# Side-chain replacements in an antibody Fv against a MazG protein

The target is a Bacilli protein containing the putative catalytic core domain of the NTP pyrophosphohydrolase MazG: MEQLLQKIKALSEKEKKTLEQMVLKLTEEVGETSQAMLSYRQASGSEYKKLDLSDVKEECVDVILVALALFYKLSEDDNELQDVLSKKVDKWISVMT

The starting binder is an antibody Fv: VH: QVQLQESGPGLVKPSETLSLTCTVSGFSASKAYIHWVRQAPGKGLEWLGVIKNEGDTNYNTPFTSRLTISVDTSKNQFSLKLSSVTAADTAVYYCARDGSYRLAHWGQGTLVTVSS VL: EIVLTQSPDFQSVTPKEKVTITCRASQSIDFLLHWYQQKPDQSPKLLIKEADTLASGIPSRFSGSGSGTDFTLTINSLEAEDAATYYCQQYRNGRLTFGQGTKLEIK

Modelled complex:
């Protein structure tokens, strides 16, 4: 995982999109996730795009990649992702009961 | 301004422990990965190890039995201890701040000579 | 363990010439190769990051290229102040390694 995050951060530093364009890309990927899920749960017809569970998972990964790239573009602290993520996970735990 | 400053004794006797401090400013020690790198006179750069968030360390293989890297976040200080030194451990010792697994900020270095 | 091998070890060069230094990795490191410049009695200075991107404040006569296992540092129109030792560096699997260095001297 550390090696993958290293590559993602390095790719984000090479990213040519503006911050605004990256946010638009994130919205696009979320829309594609929605499209894949609707197709997986609704369609088994032959003339529609047939998307399955692996397609839904791939779109989820695309959302993750764009979100990480955007985060790294905004962050100057190597530990900030872990700090923020830990805090959000703790909050999630606290509301489960 | 990110700054790192190495300090410690310039002379260490063989078989004793080399002990160095890296004092940092311009950032919090709790938010940074710090590497130690050394350079023997006339030789290349040799990575010793890194201390990461929460105090986790990775050491270069030849040094795993002799090297201890630590942090005191209340003093913004990192420490290096290398035990059982020999003349082969004579070098300039650097601390450097990690940024995306590369080293953009280095201390000035401190020469440590191992001699009787 | 990933070994970085630089070539040449030493080069005597004339100002205004183009200089090329290579770094070869023992296995693929994608584009995650960085270059440092070290002048006598100074700390190393980050020169190029991620194979081809200049670090802040580095003159445009420096450039980098490569991916996988083969990487090149190029100095277009060498200046006297570029006399230094150059190192490549990578980090993978919890280990940071440097190449052995390439020393450039001005004739």
């Amino acid at each position: 995982m550390e090696q993958l995050l290293q590559k993602i951060k390095a790719l984000s530093e090479k990213e040519k999109k503006t911050l605004e364009q990256m946010v638009l890309k994130l919205t696009e990927e979320v829309g594609e996730t929605s499209q894949a899920m609707l197709s997986y749960r609704q369609a088994s017809g032959s003339e529609y795009k047939k998307l399955d569970l692996s397609d839904v998972k791939e779109e989820c990964v695309d959302v993750i990649l764009v979100a990480l790239a955007l985060f790294y573009k905004l962050s100057e602290d190597d530990n900030e992702l872990q700090d923020v993520l830990s805090k959000k996970v703790d909050k999630w735990i606290s509301v489960m009961t | 301004q990110v700054q790192l400053q190495e300090s410690g004794p310039g002379l260490v006797k063989p078989s004793e422990t080399l002990s160095l401090t890296c004092t940092v400013s311009g950032f919090s020690a709790s938010k940074a990965y710090i590497h130690w790198v050394r350079q023997a006179p006339g030789k290349g750069l040799e990575w010793l190890g890194v201390i990461k968030n929460e105090g986790d360390t990775n050491y270069n293989t030849p040094f795993t039995s002799r090297l201890t890297i630590s942090v005191d976040t209340s003093k913004n200080q990192f420490s290096l201890k290398l035990s059982s030194v020999t003349a082969a451990d004579t070098a300039v010792y650097y601390c450097a701040r990690d940024g995306s697994y590369r080293l953009a900020h280095w201390g000035q270095g401190t020469l440590v000579t191992v001699s009787s | 363990e990933i070994v970085l091998t630089q070539s040449p070890d030493f080069q005597s060069v004339t100002p205004k010439e183009k200089v090329t230094i290579t770094c070869r990795a023992s296995q693929s490191i994608d584009f995650l190769l960085h270059w440092y410049q070290q002048k006598p009695d100074q700390s190393p200075k980050l020169l190029i990051k991620e194979a081809d991107t200049l670090a802040s404040g580095i003159p445009s006569r420096f450039s980098g290229s490569g991916s996988g296992t083969d990487f090149t540092l190029t100095i277009n129109s060498l200046e006297a102040e570029d006399a230094a030792t150059y190192y490549c560096q990578q980090y993978r699997n919890g280990r940071l390694t440097f190449g052995q260095g390439t020393k450039l001297e001005i004739k």

The site combines a helical stretch of the target (Q3, Q6, K7, K9, A10, L11, E13, K14), a largely acidic loop (S75, E76, D77, D78) and the helical residues N79 and D83 beyond it. Binder residues are marked heavy or light, and numbering is sequential along each chain. All structures and binding outcomes here are computed predictions rather than measurements.

## Heavy K31→N + heavy Y101→K

Problem: What follows when CDR-H1 gives up a lysine and CDR-H3 gains one?

Solution: Predicted affinity is lower. Neither this candidate nor the parent sequence, the best design so far, can be placed reliably on the target, so contacts cannot explain the result.

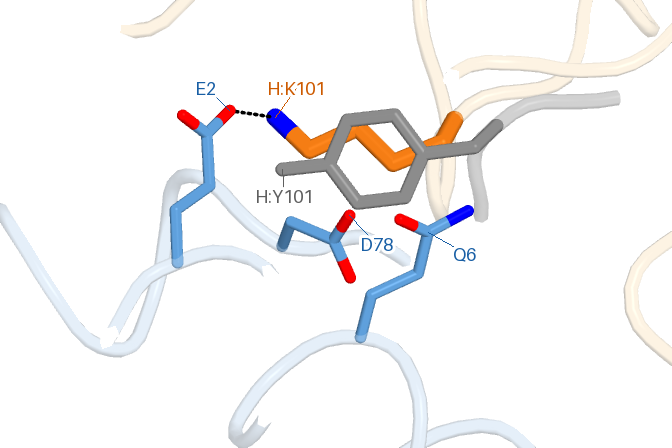
Heavy Y101→K, with the old side chain in gray, the new one in orange and target E2, Q6 and D78 in blue. Only one of the repeated predictions is pictured each time, with dashes for its possible hydrogen bonds; the description keeps to bonds found in a majority of the models.

## Heavy Y101→S + light D30→Q

Problem: Suppose the same tyrosine shrinks to serine while CDR-L1 trades an acid for an amide. How does the candidate rank?

Solution: It ranks lower. An aromatic ring and a negative charge leave together, and without a dependable pose their effects cannot be separated.

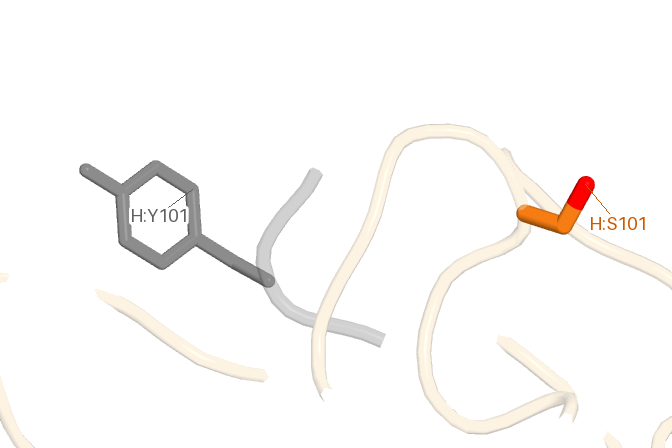
Heavy Y101→S, with the old binder overlaid on the new pose and no target residue near enough to draw.

## Heavy G99→A + heavy R102→P

Problem: How does CDR-H3 respond to an alanine and a proline?

Solution: The candidate comes out behind in the prediction. Both replacements restrict the backbone and one removes a positive charge, but the binding geometry remains uncertain.

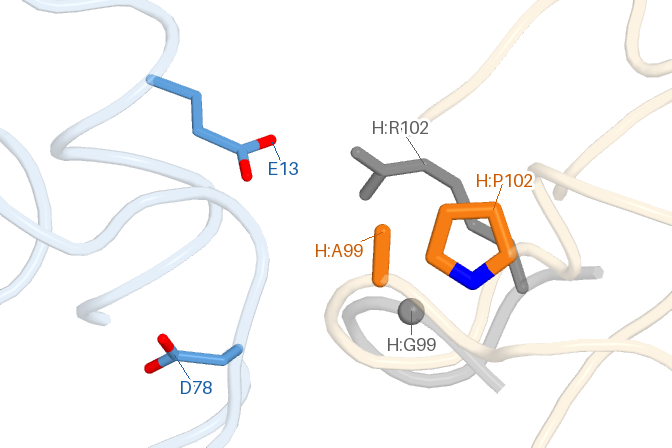
Heavy G99→A + heavy R102→P, with target E13 and D78.

## Heavy G99→H + light F31→P

Problem: What if that glycine becomes histidine and proline enters CDR-L1?

Solution: Predicted affinity decreases. Added bulk in one loop or a lost aromatic ring in the other might matter, though no trustworthy pose supports either idea.

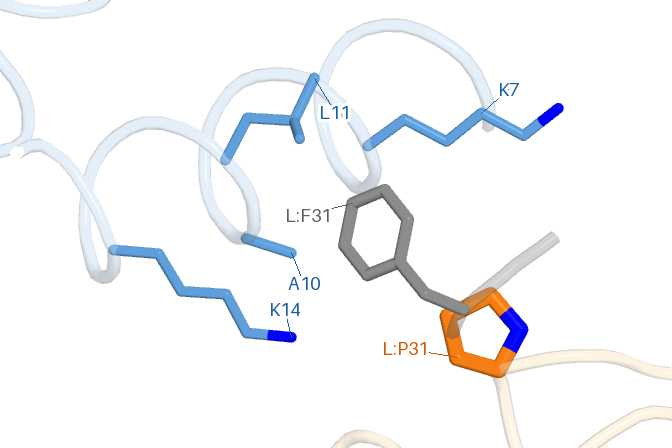
Light F31→P, with target K7, A10, L11 and K14.

## Heavy S30→Y + heavy Y101→L

Problem: CDR-H1 gains a tyrosine, and CDR-H3 exchanges one for leucine. Which way does the prediction move?

Solution: The pair is predicted to destabilize the complex. Leucine stays hydrophobic but lacks the ring and hydroxyl, and the binder's placement is still unresolved.

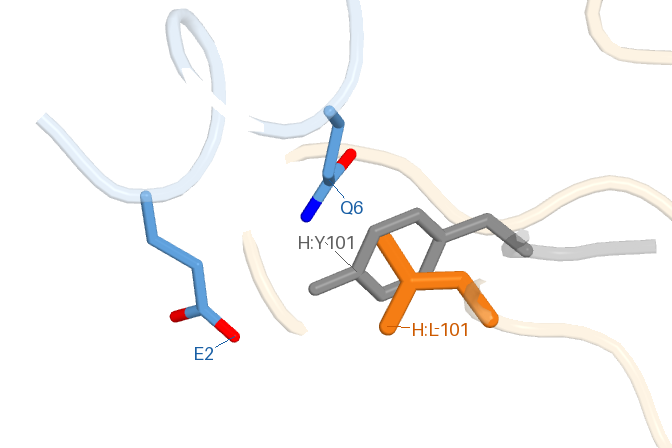
Heavy Y101→L, with target E2 and Q6.

## Heavy N53→S + light F31→I

Problem: What do smaller side chains of similar polarity do in CDR-H2 and CDR-L1?

Solution: This candidate ranks lower. The replacements are fairly conservative, and there are no reliable contacts to account for the drop.

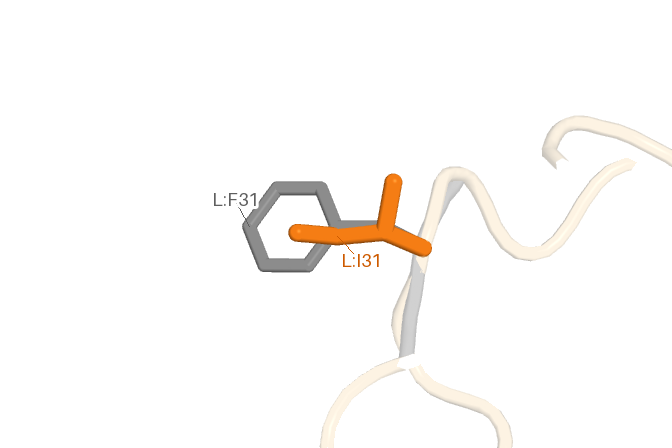
Light F31→I, with the old binder superimposed on the new pose and no target residue within drawing range.

## Heavy K52→G + heavy Y101→L

Problem: How does the CDR-H3 leucine fare alongside a glycine in CDR-H2?

Solution: Predicted affinity is lower, again with no settled pose. Every candidate replacing heavy Y101 so far falls behind, which suggests the tyrosine is useful, although it never changes alone.

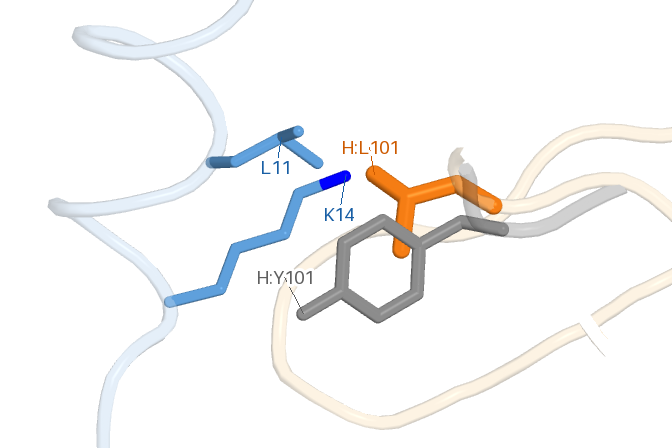
Heavy Y101→L near target L11 and K14, with the old binder overlaid on the new pose.

## Heavy S100→Y + light Y91→A

Problem: What happens when CDR-H3 gains a tyrosine and CDR-L3 gives one up?

Solution: The prediction puts this candidate behind. Its docking is too uncertain to say why, and the starting Fv remains the parent sequence.

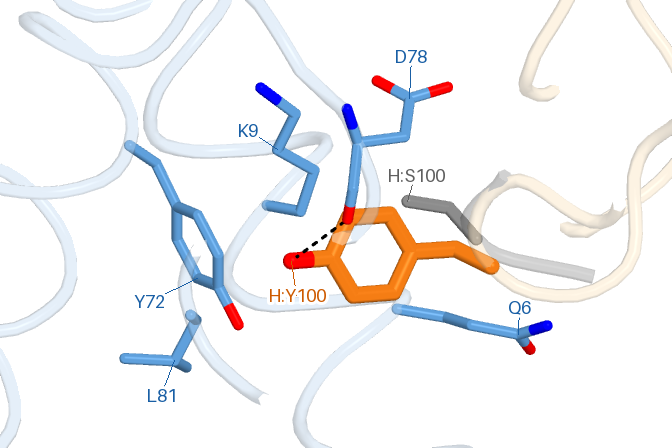
Heavy S100→Y among target Q6, K9, Y72, D78 and L81, with the old binder superimposed on the new pose.

## Heavy S100→N

Problem: What does asparagine alone do at that CDR-H3 position?

Solution: Predicted affinity increases, and the replacement is carried forward. Where serine gives no dependable pose, heavy N100 rests against target Q6 and K9 and hydrogen-bonds to the backbone of target Q6. Its own backbone bonds to target D78.

An amide reaches farther than a serine hydroxyl and offers separate donor and acceptor groups, which plausibly helps it link the helix and the acidic loop.

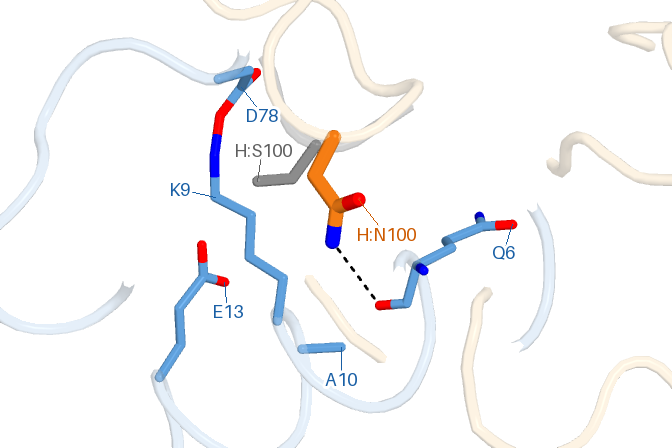
Heavy S100→N, with target Q6, K9, A10, E13 and D78.

## Heavy R97→W + light F31→L

Problem: What comes of tryptophan at the base of CDR-H3 and leucine in CDR-L1?

Solution: Predicted affinity is far lower. In the parent sequence, heavy R97 forms a salt bridge with target D77, and light F31 lies across target A10, L11 and K14. The candidate has no reliable pose. Tryptophan cannot supply the charge, and leucine may cover the nonpolar patch less well; either could be responsible.

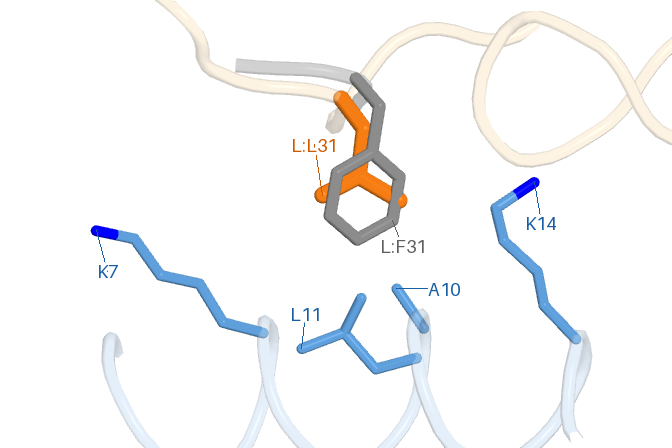
Light F31→L, with target K7, A10, L11 and K14.

## Heavy Y33→D

Problem: How does a short acid compare with tyrosine in CDR-H1?

Solution: It ranks lower. Heavy Y33 leans against target N79, whereas with aspartate the placement becomes uncertain. This parent sequence seems to depend on the ring's packing.

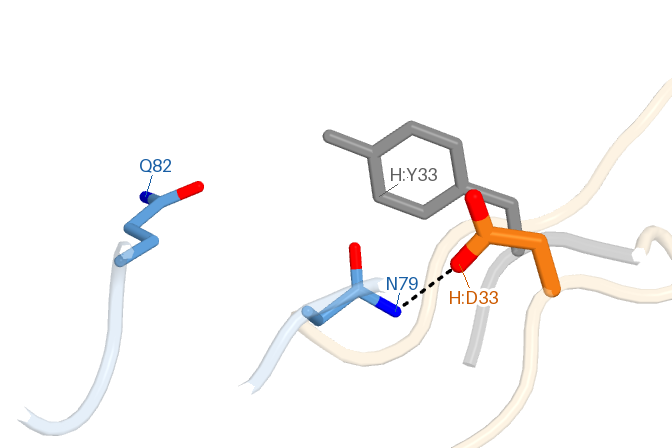
Heavy Y33→D, with target N79 and Q82.

## Light T53→H

Problem: What is the effect of histidine in place of a CDR-L2 threonine?

Solution: It is predicted to destabilize the complex. Light T53 hydrogen-bonds to target K14, and the histidine version cannot be positioned with confidence. The larger ring may fit poorly where a small hydroxyl meets the lysine.

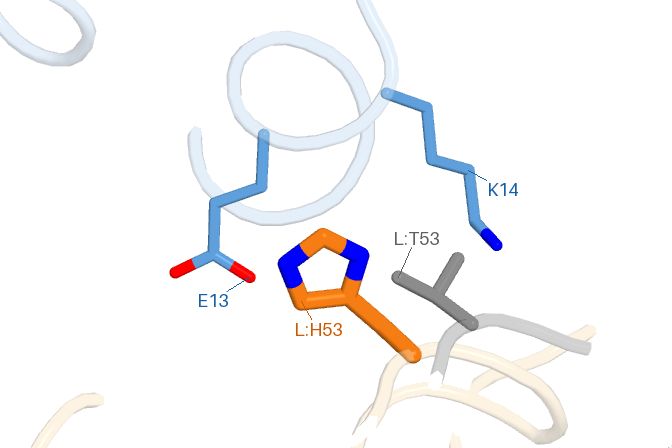
Light T53→H, with target E13 and K14.

## Heavy E54→K + heavy D98→Q

Problem: One acid in CDR-H2 turns basic and another in CDR-H3 turns neutral. What results?

Solution: Predicted affinity is far higher, and both replacements join the parent sequence. Heavy D98 sits close to the like charge of target D78, whereas glutamine hydrogen-bonds to that residue. Heavy E54 has no lasting contact, and its lysine replacement only grazes target D83.

Elsewhere, heavy N53 gains a hydrogen bond to target D83, and heavy N100 trades its target Q6 contacts for packing and a backbone-to-backbone bond with target E76. Heavy K52 loses a salt bridge to target E2. Relief of repulsion near the acidic loop is a likely explanation, but neither replacement is tested alone.

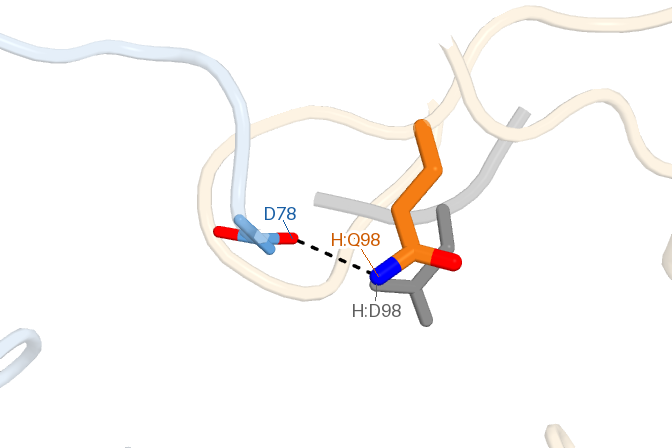
Heavy D98→Q, with target D78.

## Heavy G99→R + heavy Y101→T

Problem: How do arginine and threonine fare in CDR-H3, beside the acidic loop?

Solution: They come out behind in the prediction. Heavy G99 only brushes target E76 and D78, while arginine makes a salt bridge to the latter. However, heavy Y101 packs against target Q6, K9 and D78 and bonds to that aspartate through its backbone; threonine keeps only the contact with target Q6.

Heavy K31 and N100 gain contacts, but the links from heavy N53, R97 and Q98 to target D83, D77 and D78, respectively, disappear. The new salt bridge apparently cannot repay these losses.

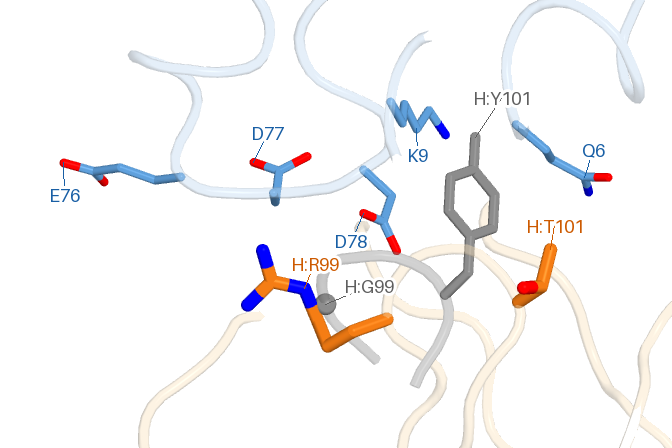
Heavy G99→R + heavy Y101→T, with target Q6, K9, E76, D77 and D78.

## Heavy A32→F + heavy Y33→D

Problem: What if the CDR-H1 aspartate arrives with a phenylalanine next door?

Solution: The pair is predicted to stabilize the complex and is carried forward. Heavy A32 has no persistent contact, whereas phenylalanine rests on target D77. Heavy D33 replaces tyrosine's packing against target N79 with a hydrogen bond. The salt bridge from heavy R97 to target D77 is lost.

Since heavy Y33→D alone ranks lower, the neighboring ring may make up for the missing tyrosine. The parent sequence has also changed between those candidates, so phenylalanine cannot take sole credit.

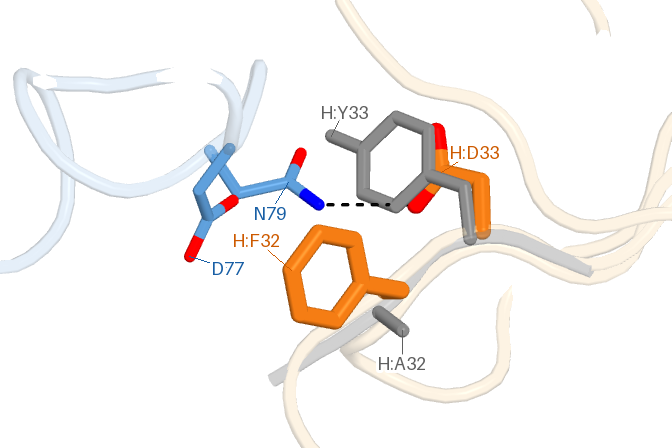
Heavy A32→F + heavy Y33→D, with target D77 and N79.

## Heavy K54→A + light L32→Y

Problem: What follows from trimming the CDR-H2 lysine and enlarging a CDR-L1 leucine?

Solution: Predicted affinity decreases sharply. In this parent sequence, heavy K54 forms a salt bridge with target D83, while alanine makes no steady contact. Light L32 touches target Q6, but tyrosine lies against target K7 and A10 instead.

Heavy N100 also loses its hydrogen bond to target K9, and light D30 its packing against target K7. Both the missing charge and the extra bulk along the helix may contribute.

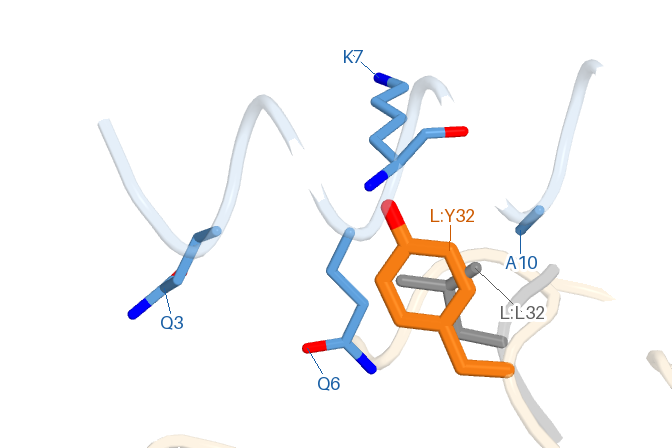
Light L32→Y, with target Q3, Q6, K7 and A10.

## The resulting design and the target's preferences

The best design carries heavy A32→F + heavy Y33→D + heavy E54→K + heavy D98→Q + heavy S100→N. It ranks far higher than the start, and its predicted interface is moderately confident.

Its sequence is: VH: QVQLQESGPGLVKPSETLSLTCTVSGFSASKFDIHWVRQAPGKGLEWLGVIKNKGDTNYNTPFTSRLTISVDTSKNQFSLKLSSVTAADTAVYYCARQGNYRLAHWGQGTLVTVSS VL: EIVLTQSPDFQSVTPKEKVTITCRASQSIDFLLHWYQQKPDQSPKLLIKEADTLASGIPSRFSGSGSGTDFTLTINSLEAEDAATYYCQQYRNGRLTFGQGTKLEIK

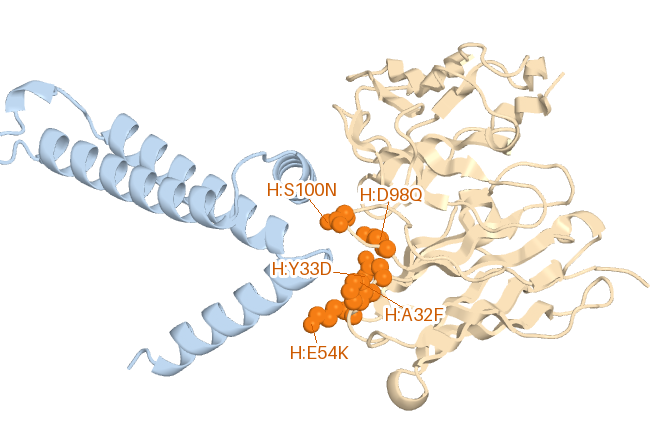
The whole complex, with the target in pale blue, the binder in pale orange and side chains that differ from the start as orange spheres.

Around the acidic loop, the predictions favor amides and well-placed positive charges. Heavy N100, the only replacement shown to help on its own, joins target K9 and E13 to target E76 and D78. Heavy Q98 and N53 hydrogen-bond to target D78 and D83, while heavy R97 and K54 pair with target E76 and D83. Aromatic heavy F32 and polar heavy D33 are favored together against target D77 and N79.

Along the helix, the predictions favor keeping the rings of heavy Y101 and light F31, and the modest size of light L32 and T53. Complementary charges surround them in the model: light D30 and D52 meet target K7 and K14, and heavy R102 and light K49 meet target E13.

The predictions argue against an acid at heavy 98 and, on the evidence of paired replacements, against enlarging heavy G99, putting proline at heavy 102 or light 31, or removing the charge at heavy 54 or 97. Above all, they favor an intact network of packing and hydrogen bonds spanning helix and loop.